# Shaping a nanobody to chorismate mutase

The surface this nanobody covers on bacterial chorismate mutase is the end of a helix and the loop that follows it, where charged side chains lie beside small nonpolar patches. Every structure and binding outcome here comes from prediction rather than measurement.

Target sequence: MKAVRGATVSTGNTENEILDATKELLEKILEVNNIESTKIVSVIFTSTSDVTACFPGKAVREMGFTDISVIDTLAPYIKDDIPLCIRLLLYVNTDTKLNHLYLREAKKLRPDR

Starting nanobody: EVQLVESGGGLVQAGGSLGLSCSASGLTVSTNSMGWYRQAPGKQREFVARIIRDGEIEYADTVKGRFTISRDNAKNTVYLQMNSLKPEDTAVYYCSSLDRLARSYWGQGTLVTVSS

Here is the predicted structure of the unmutated complex.
């Protein structure tokens, strides 16, 4: 089992904006890593405190991934952190190398920069 | 029913070129993430190239600059152009897809042999 990190930002604090950003992140991280849905064990979301209109984890069910364990958590408060930031930790039943994915303004979190 | 059928494999001399095709039925290549993988005898299958739904492309480091993935949406076909071939490129090449529900599909493979 391996884990992969992802992050993005929402364009605003509405349900539609949060779900659109989260779905984009989920779809892309699965595509770039070629992750079949049956290999996903769990997803942990952590969001900044300004994300209040819905749980980003709702996107998992809306994408049809009903057998995956999901939990939404609050990110620690860090001064000057990226606003409206949605992070995830995806647990995958695989032995292959997984590539972390940072979208939109969350590209500032890439460790290889 | 989803089917991916690879073609274009064969014997080629080192330094040569070969084009592979993957014809898809039961899925649409423009709305799927499409890729090429290869497996040499006695080795694990490894990533070669991918073109995702929005058109972004990724290559394995070992093939960058030599291989090109493309798709023809009208023919529902994905291609892998392989140039500057090396004996290390000898493998069975598989076409793959990942749909919007993250379901995976594979072809039966086509053999590429690069002679020294």

Numbering runs sequentially along each chain, without an antibody scheme. At the start, the binder's CDR1 and CDR2 loops face the target's helix at K28, E31 and V32, while CDR3 lies along target N34 to S37 and F65. Substitutions are always in the binder. Each round modifies the current lead, initially the starting nanobody.

## Round 1: S33R + R53N + L98K

Binder S33 and R53 both touch target E31, R53 through a salt bridge and a backbone hydrogen bond. Binder L98 rests on target N34, I35 and E36. The predicted result is a large loss relative to the current lead.

No reliable pose emerges. Positive charge might seem suited to this acidic patch, but long side chains may crowd it, and the salt bridge is removed too.

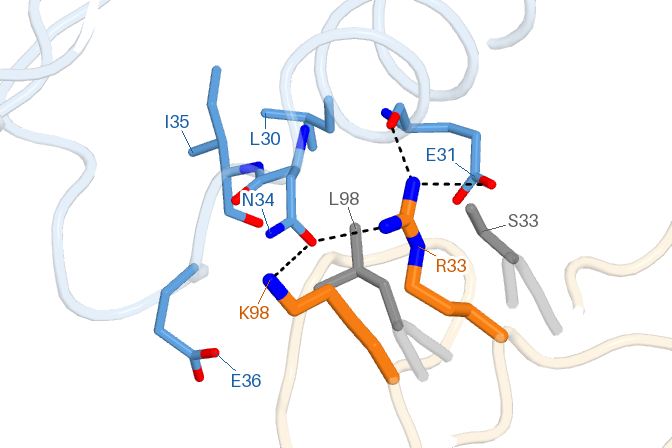
L98K and S33R near target E31, N34 and E36, with old side chains gray, new ones orange and target residues blue. Throughout, dashed lines are the polar contacts of just the one model drawn; some don't hold up in repeat predictions, and the text doesn't count them.

## Round 2: A102N + S104H

Binder A102 sits against target E36, S37 and F65, with a backbone hydrogen bond to S37. Binder S104 touches target E36. Under these substitutions, predicted affinity falls sharply.

The model cannot place the binder with confidence. Enlarging both small residues may disturb the close approach of CDR3.

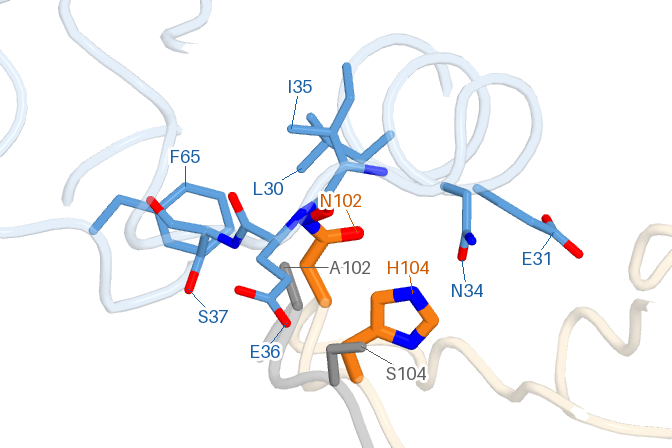
A102N and S104H near target N34, E36, S37 and F65.

## Round 3: R100K + S104G

Binder R100 only grazes target E27, and binder S104 lies against target E36. The variant shows essentially unchanged predicted binding, so the current lead stays.

K100 finds no lasting partner, and G104 just brushes target E36. Neither original side chain appears essential in this pose.

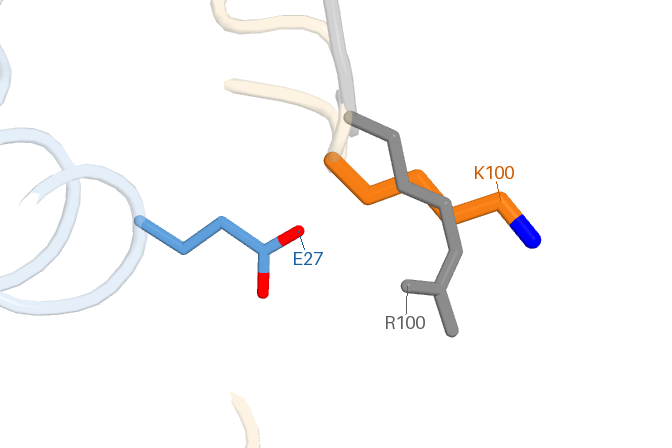
R100K beside target E27.

## Round 4: R53Y + A102V

Binder R53 pairs with target E31, and binder A102 nestles against target E36, S37 and F65. The prediction puts this variant far behind the current lead.

Its placement is uncertain. Tyrosine cannot form a salt bridge, and branched valine may hinder the backbone contact with target S37. Either could be responsible.

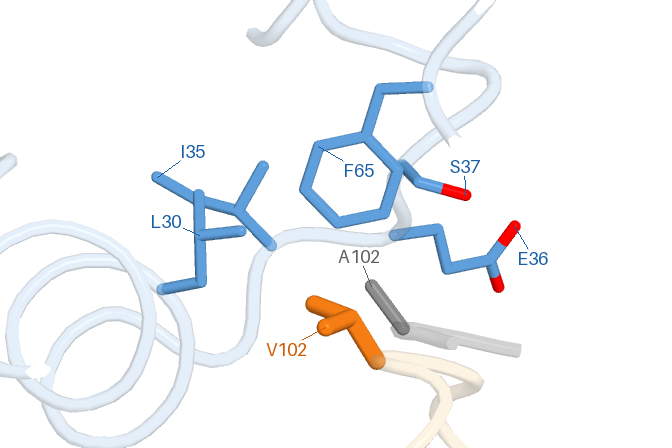
A102V near target E36, S37 and F65.

## Round 5: S33K + R50L + L98R

Binder S33 touches target E31, binder R50 hydrogen-bonds to the backbone of target E31 and V32, and binder L98 covers target N34 to E36. Modelled affinity drops steeply.

There is no dependable pose to inspect. As in round 1, long cations occupy binder positions 33 and 98, so that pairing is suspect, though untested alone.

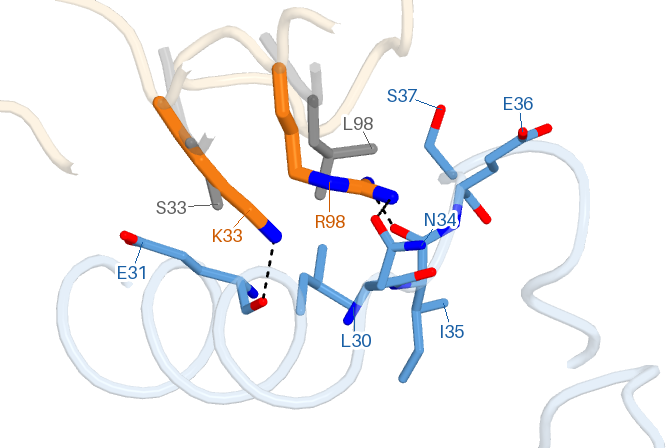
L98R and S33K near target E31, N34 and E36.

## Round 6: I52F + D99T + R100K

Binder I52 lies on target K28 and E31. Binder D99 has no stable partner, and R100 skims target E27. This variant shows much better predicted binding and becomes the current lead, with all three substitutions.

F52 extends its contact to target V32, while T99 and K100 make little or no contact. Binder S104 gains a hydrogen bond to target N34, binder Y37 leaves that residue, and binder R53 moves its salt bridge from target E31 to E27. Broader nonpolar coverage of the helix is a plausible cause, but removing D99's negative charge near an acidic surface could also help.

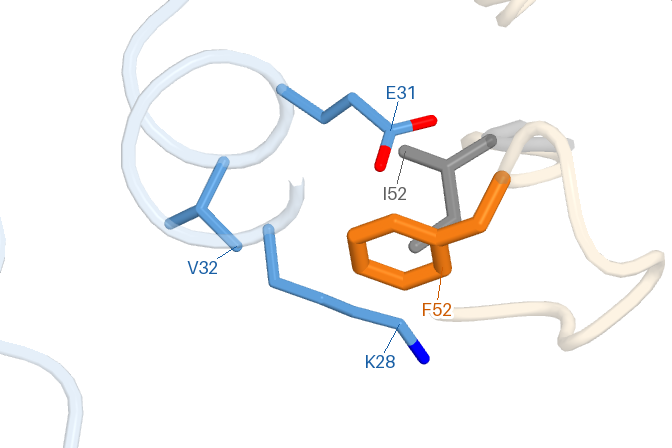
I52F against target K28, E31 and V32.

## Round 7: R50F + L98F + K100H

Binder R50 hydrogen-bonds to the backbone of target E31 and V32, binder L98 now touches target L30 and E31, and binder K100 grazes target F65. The computed result is a loss relative to the current lead.

The pose shifts. F50 touches the same residues without hydrogen bonds, F98 adds target N34 and I35, and H100 has no steady contact. Binder F52 loses target E31 and V32, suggesting that the new rings displace a useful one.

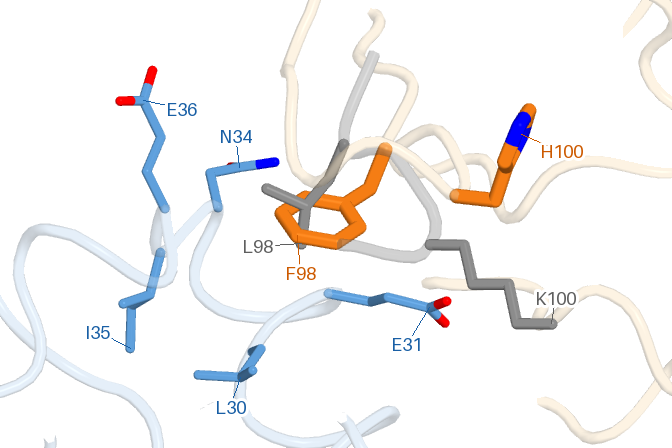
L98F and K100H near target L30, E31, N34 and I35.

## Round 8: F52W + L98I + R103G

Binder F52 covers target K28, E31 and V32, binder L98 meets target L30 and E31, and binder R103 lightly brushes target E36 to T38. Predicted affinity goes down by a wide margin.

No convincing complex forms in the model. Tryptophan may be too large, or glycine may loosen CDR3.

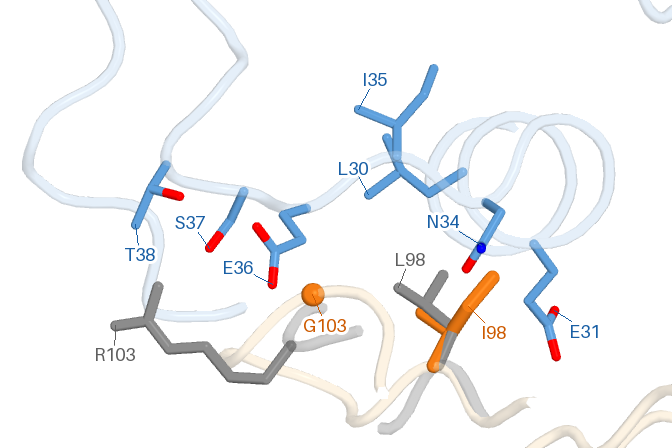
L98I and R103G, overlaid on the earlier pose, near target L30, E31 and E36.

## Round 9: F52Y + S104T

Binder F52 rests on the target's helix, while binder S104 hydrogen-bonds to target N34 and, through its backbone, to E36. The variant shows far poorer predicted binding.

The pose is unresolved, although the additions are only a hydroxyl and a methyl group. One or both sites may be tightly fitted.

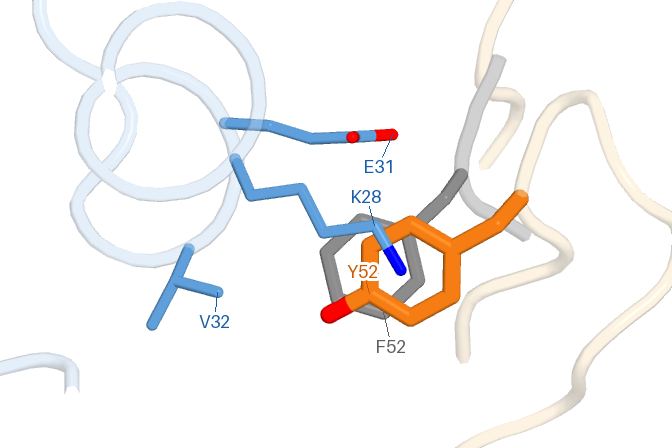
F52Y beside target K28, E31 and V32.

## Round 10: R53N + S97D + L101S

Binder R53 bridges to target E27 and touches E31. Binder S97 has no regular partner, and the backbone of binder L101 bonds to target S37. The model returns a large loss against the current lead.

It offers no trustworthy pose. Removing a positive charge and adding a negative one probably suits this acidic region poorly, and shrinking L101 may contribute.

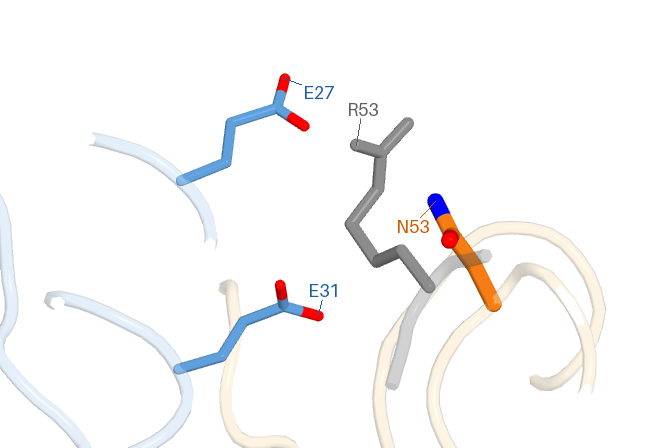
R53N, overlaid on the earlier pose, near target E27 and E31.

## Round 11: R50Q + F52Q

Binder R50 and F52 together cover target E31 and V32, with F52 also reaching K28. Under the paired glutamines, computed affinity falls heavily.

Q50 bonds to the backbone of target E31 and Q52 to target K28, but neither covers V32. Binder L101 also loses its bond to target S37. Polar contacts apparently do not make up for the lost nonpolar cover.

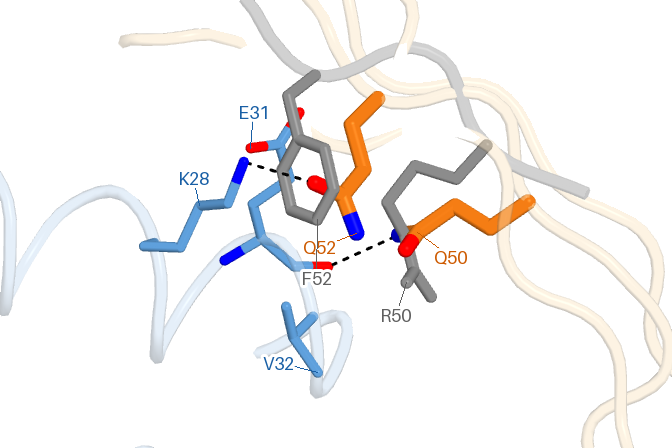
F52Q and R50Q against target K28, E31 and V32.

## Round 12: S33K + R53H + D54W

Binder S33 touches target E31, while binder R53 and D54 form salt bridges with target E27 and K28, respectively. The variant shows poorer predicted binding.

K33 hydrogen-bonds to target N34 and the E31 backbone, H53 bonds to E31, and W54 lies over target K28, E31 and V32. The salt bridges are gone, as are binder R50's bonds to the target backbone, which likely outweighs the additions.

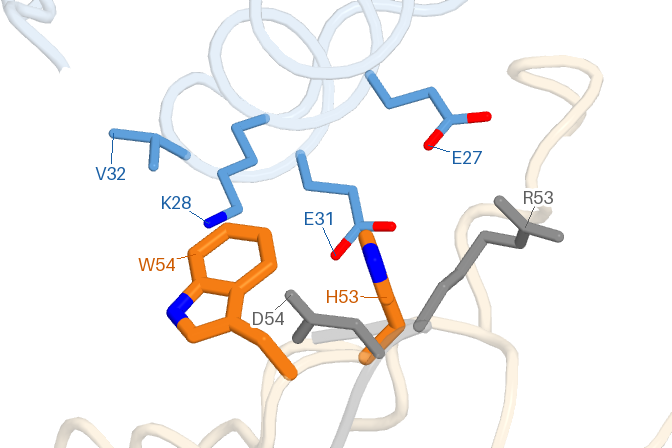
R53H and D54W near target E27, K28, E31 and V32.

## Round 13: F52L + L98N

Binder F52 spans target K28, E31 and V32, and binder L98 contacts target L30 and E31. The prediction is parity with the current lead, which is retained.

L52 touches only target E31, but N98 hydrogen-bonds to target N34 and the I35 backbone, and binder Y37 bonds to the backbone of target V32. These gains may offset reduced coverage of the helix.

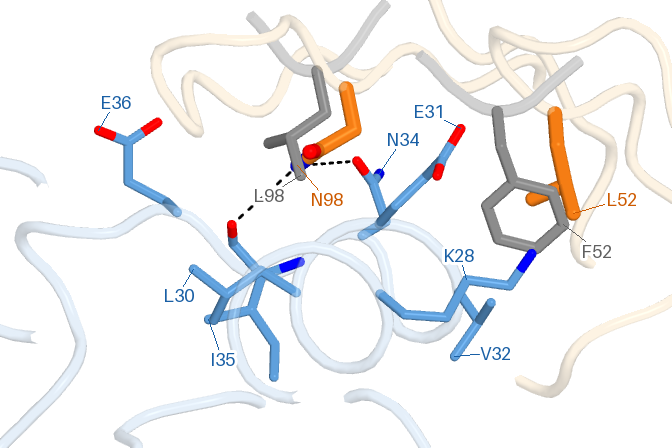
L98N and F52L near target E31, V32, N34 and I35.

## Round 14: R50M + A102R

Binder R50 bonds to the backbone of target E31 and V32. Binder A102 fits against target E36, S37 and F65. Predicted affinity goes up, and this variant becomes the current lead.

The pose shifts: M50 lies on target E31 and V32, and R102 only skims target E36 and S37. Binder Y37 takes over the bonds to the helix backbone, and binder E46 forms a salt bridge with target K97. Flexible methionine may let the framework settle closer, though neither substitution is tested alone.

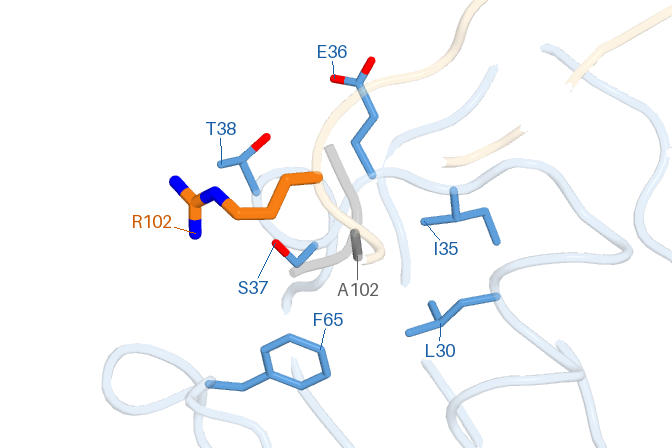
A102R near target E36, S37 and F65.

## Round 15: M50R + R102A + S104G

Binder M50 touches target E31 and V32, binder R102 grazes target E36 and S37, and binder S104 bonds to target N34 and E36. The variant shows much weaker predicted binding.

No credible pose is found. This sequence is the round 6 design plus S104G, which implicates the glycine. Though tolerated in round 3, it now removes a serine that has acquired a bond to target N34.

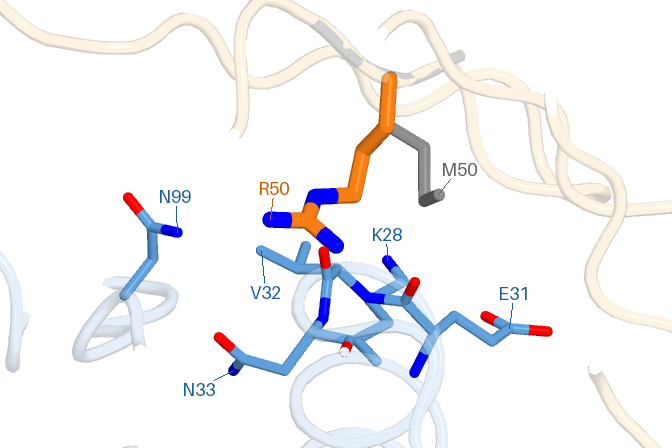
M50R, overlaid on the earlier pose, near target E31 and V32.

## Round 16: R53L + S104R

Binder R53 pairs with target E27, and binder S104 holds target N34 and E36. The modelled outcome is a loss relative to the current lead.

In a shifted pose, L53 has no stable contact. R104 bonds to target N34 and the E31 backbone but leaves E36, and binder S96 loses its bond to N34. The missing salt bridge and the displacement are both plausible costs.

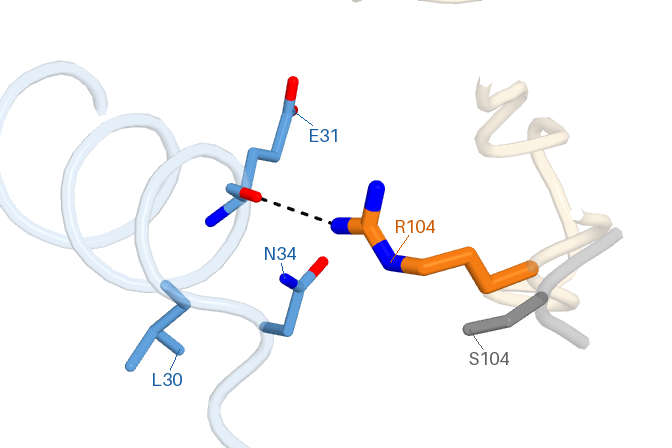
S104R near target L30, E31 and N34, with the previous binder overlaid on the new pose.

## Round 17: L98I + S104H

Binder L98 now contacts target L30 and N34 to E36, beside binder S104's bonds to N34 and E36. Predicted affinity holds roughly steady, and the current lead stays.

The pose moves, with I98 touching target E31 and H104 bonding to target N34. Both substitutions appeared in earlier heavy losses, so their effect seems to depend on the surrounding sequence.

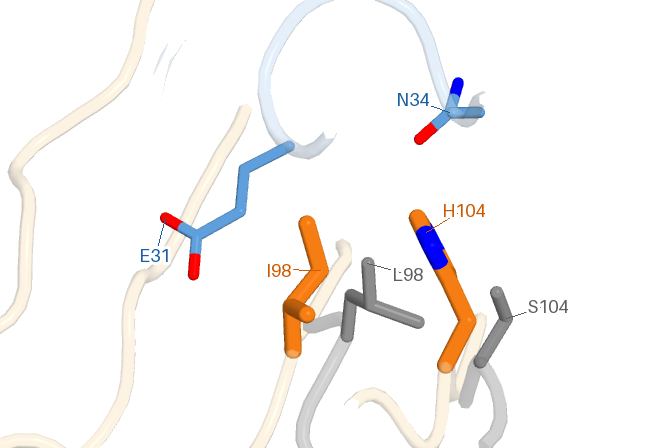
L98I and S104H near target E31 and N34, with the previous binder overlaid on the new pose.

## Round 18: F52Q + S104R

Binder F52 lies on target K28 and V32, and binder S104 bonds to target N34 and E36. The variant shows greatly reduced predicted binding.

The model settles on no clear pose. S104R still allowed one in round 16, so suspicion falls on F52Q or the combination.

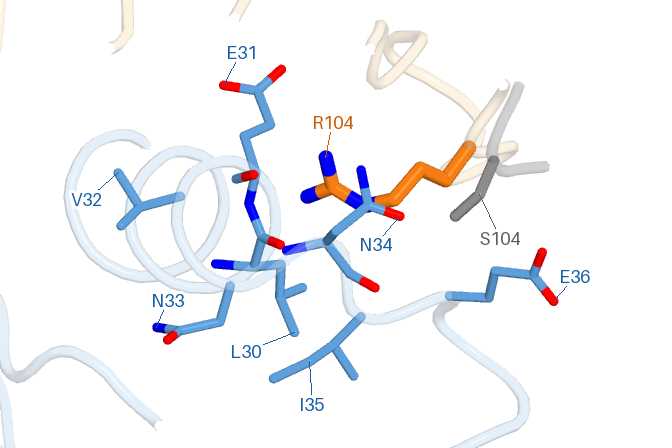
S104R, overlaid on the earlier pose, near target E31, N34 and E36.

## Round 19: F52N + R103I

Binder F52 covers target K28 and V32, while binder R103 just reaches target E36. The prediction is a loss against the current lead.

N52 hydrogen-bonds to target E31 instead, I103 remains peripheral, and binder E46 loses its salt bridge to target K97. A polar residue again seems a poor replacement for the ring.

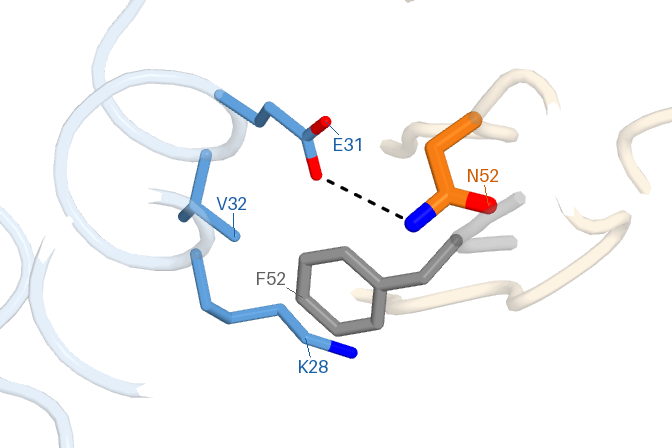
F52N beside target K28, E31 and V32.

## What the predictions favor at this surface

The best design overall comes from round 14. It carries R50M + I52F + D99T + R100K + A102R, has a confidently modelled interface, and is predicted to bind far better than the start.

Final nanobody: EVQLVESGGGLVQAGGSLGLSCSASGLTVSTNSMGWYRQAPGKQREFVAMIFRDGEIEYADTVKGRFTISRDNAKNTVYLQMNSLKPEDTAVYYCSSLTKLRRSYWGQGTLVTVSS

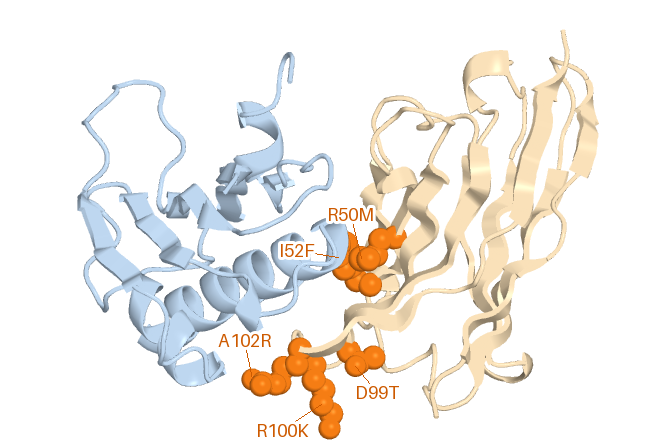
The final complex, with the target pale blue, the binder pale orange and side chains that differ from the start as orange spheres.

On the helix, the predictions favor nonpolar cover for target V32 and the carbon chains of K28 and E31, supplied by binder M50 and F52. Opposite charges flank this patch, with binder R53 meeting target E27 and binder D54 meeting target K28. From the framework, binder Y37 bonds to the helix backbone and binder E46 pairs with target K97.

Along the loop, they favor hydrogen-bonding partners for target N34, here binder S96 and S104. Binder L98 covers target L30 and I35, although asparagine and isoleucine each appear there in variants that hold level. Binder L101 lies on target L30 and F65 and bonds through its backbone to target S37.

The predictions argue against polar or larger residues at binder position 52, replacing binder R53, placing long cations at both binder positions 33 and 98, and using glycine at 104 once its serine engages target N34. Because substitutions come in groups, most of these preferences remain inferences.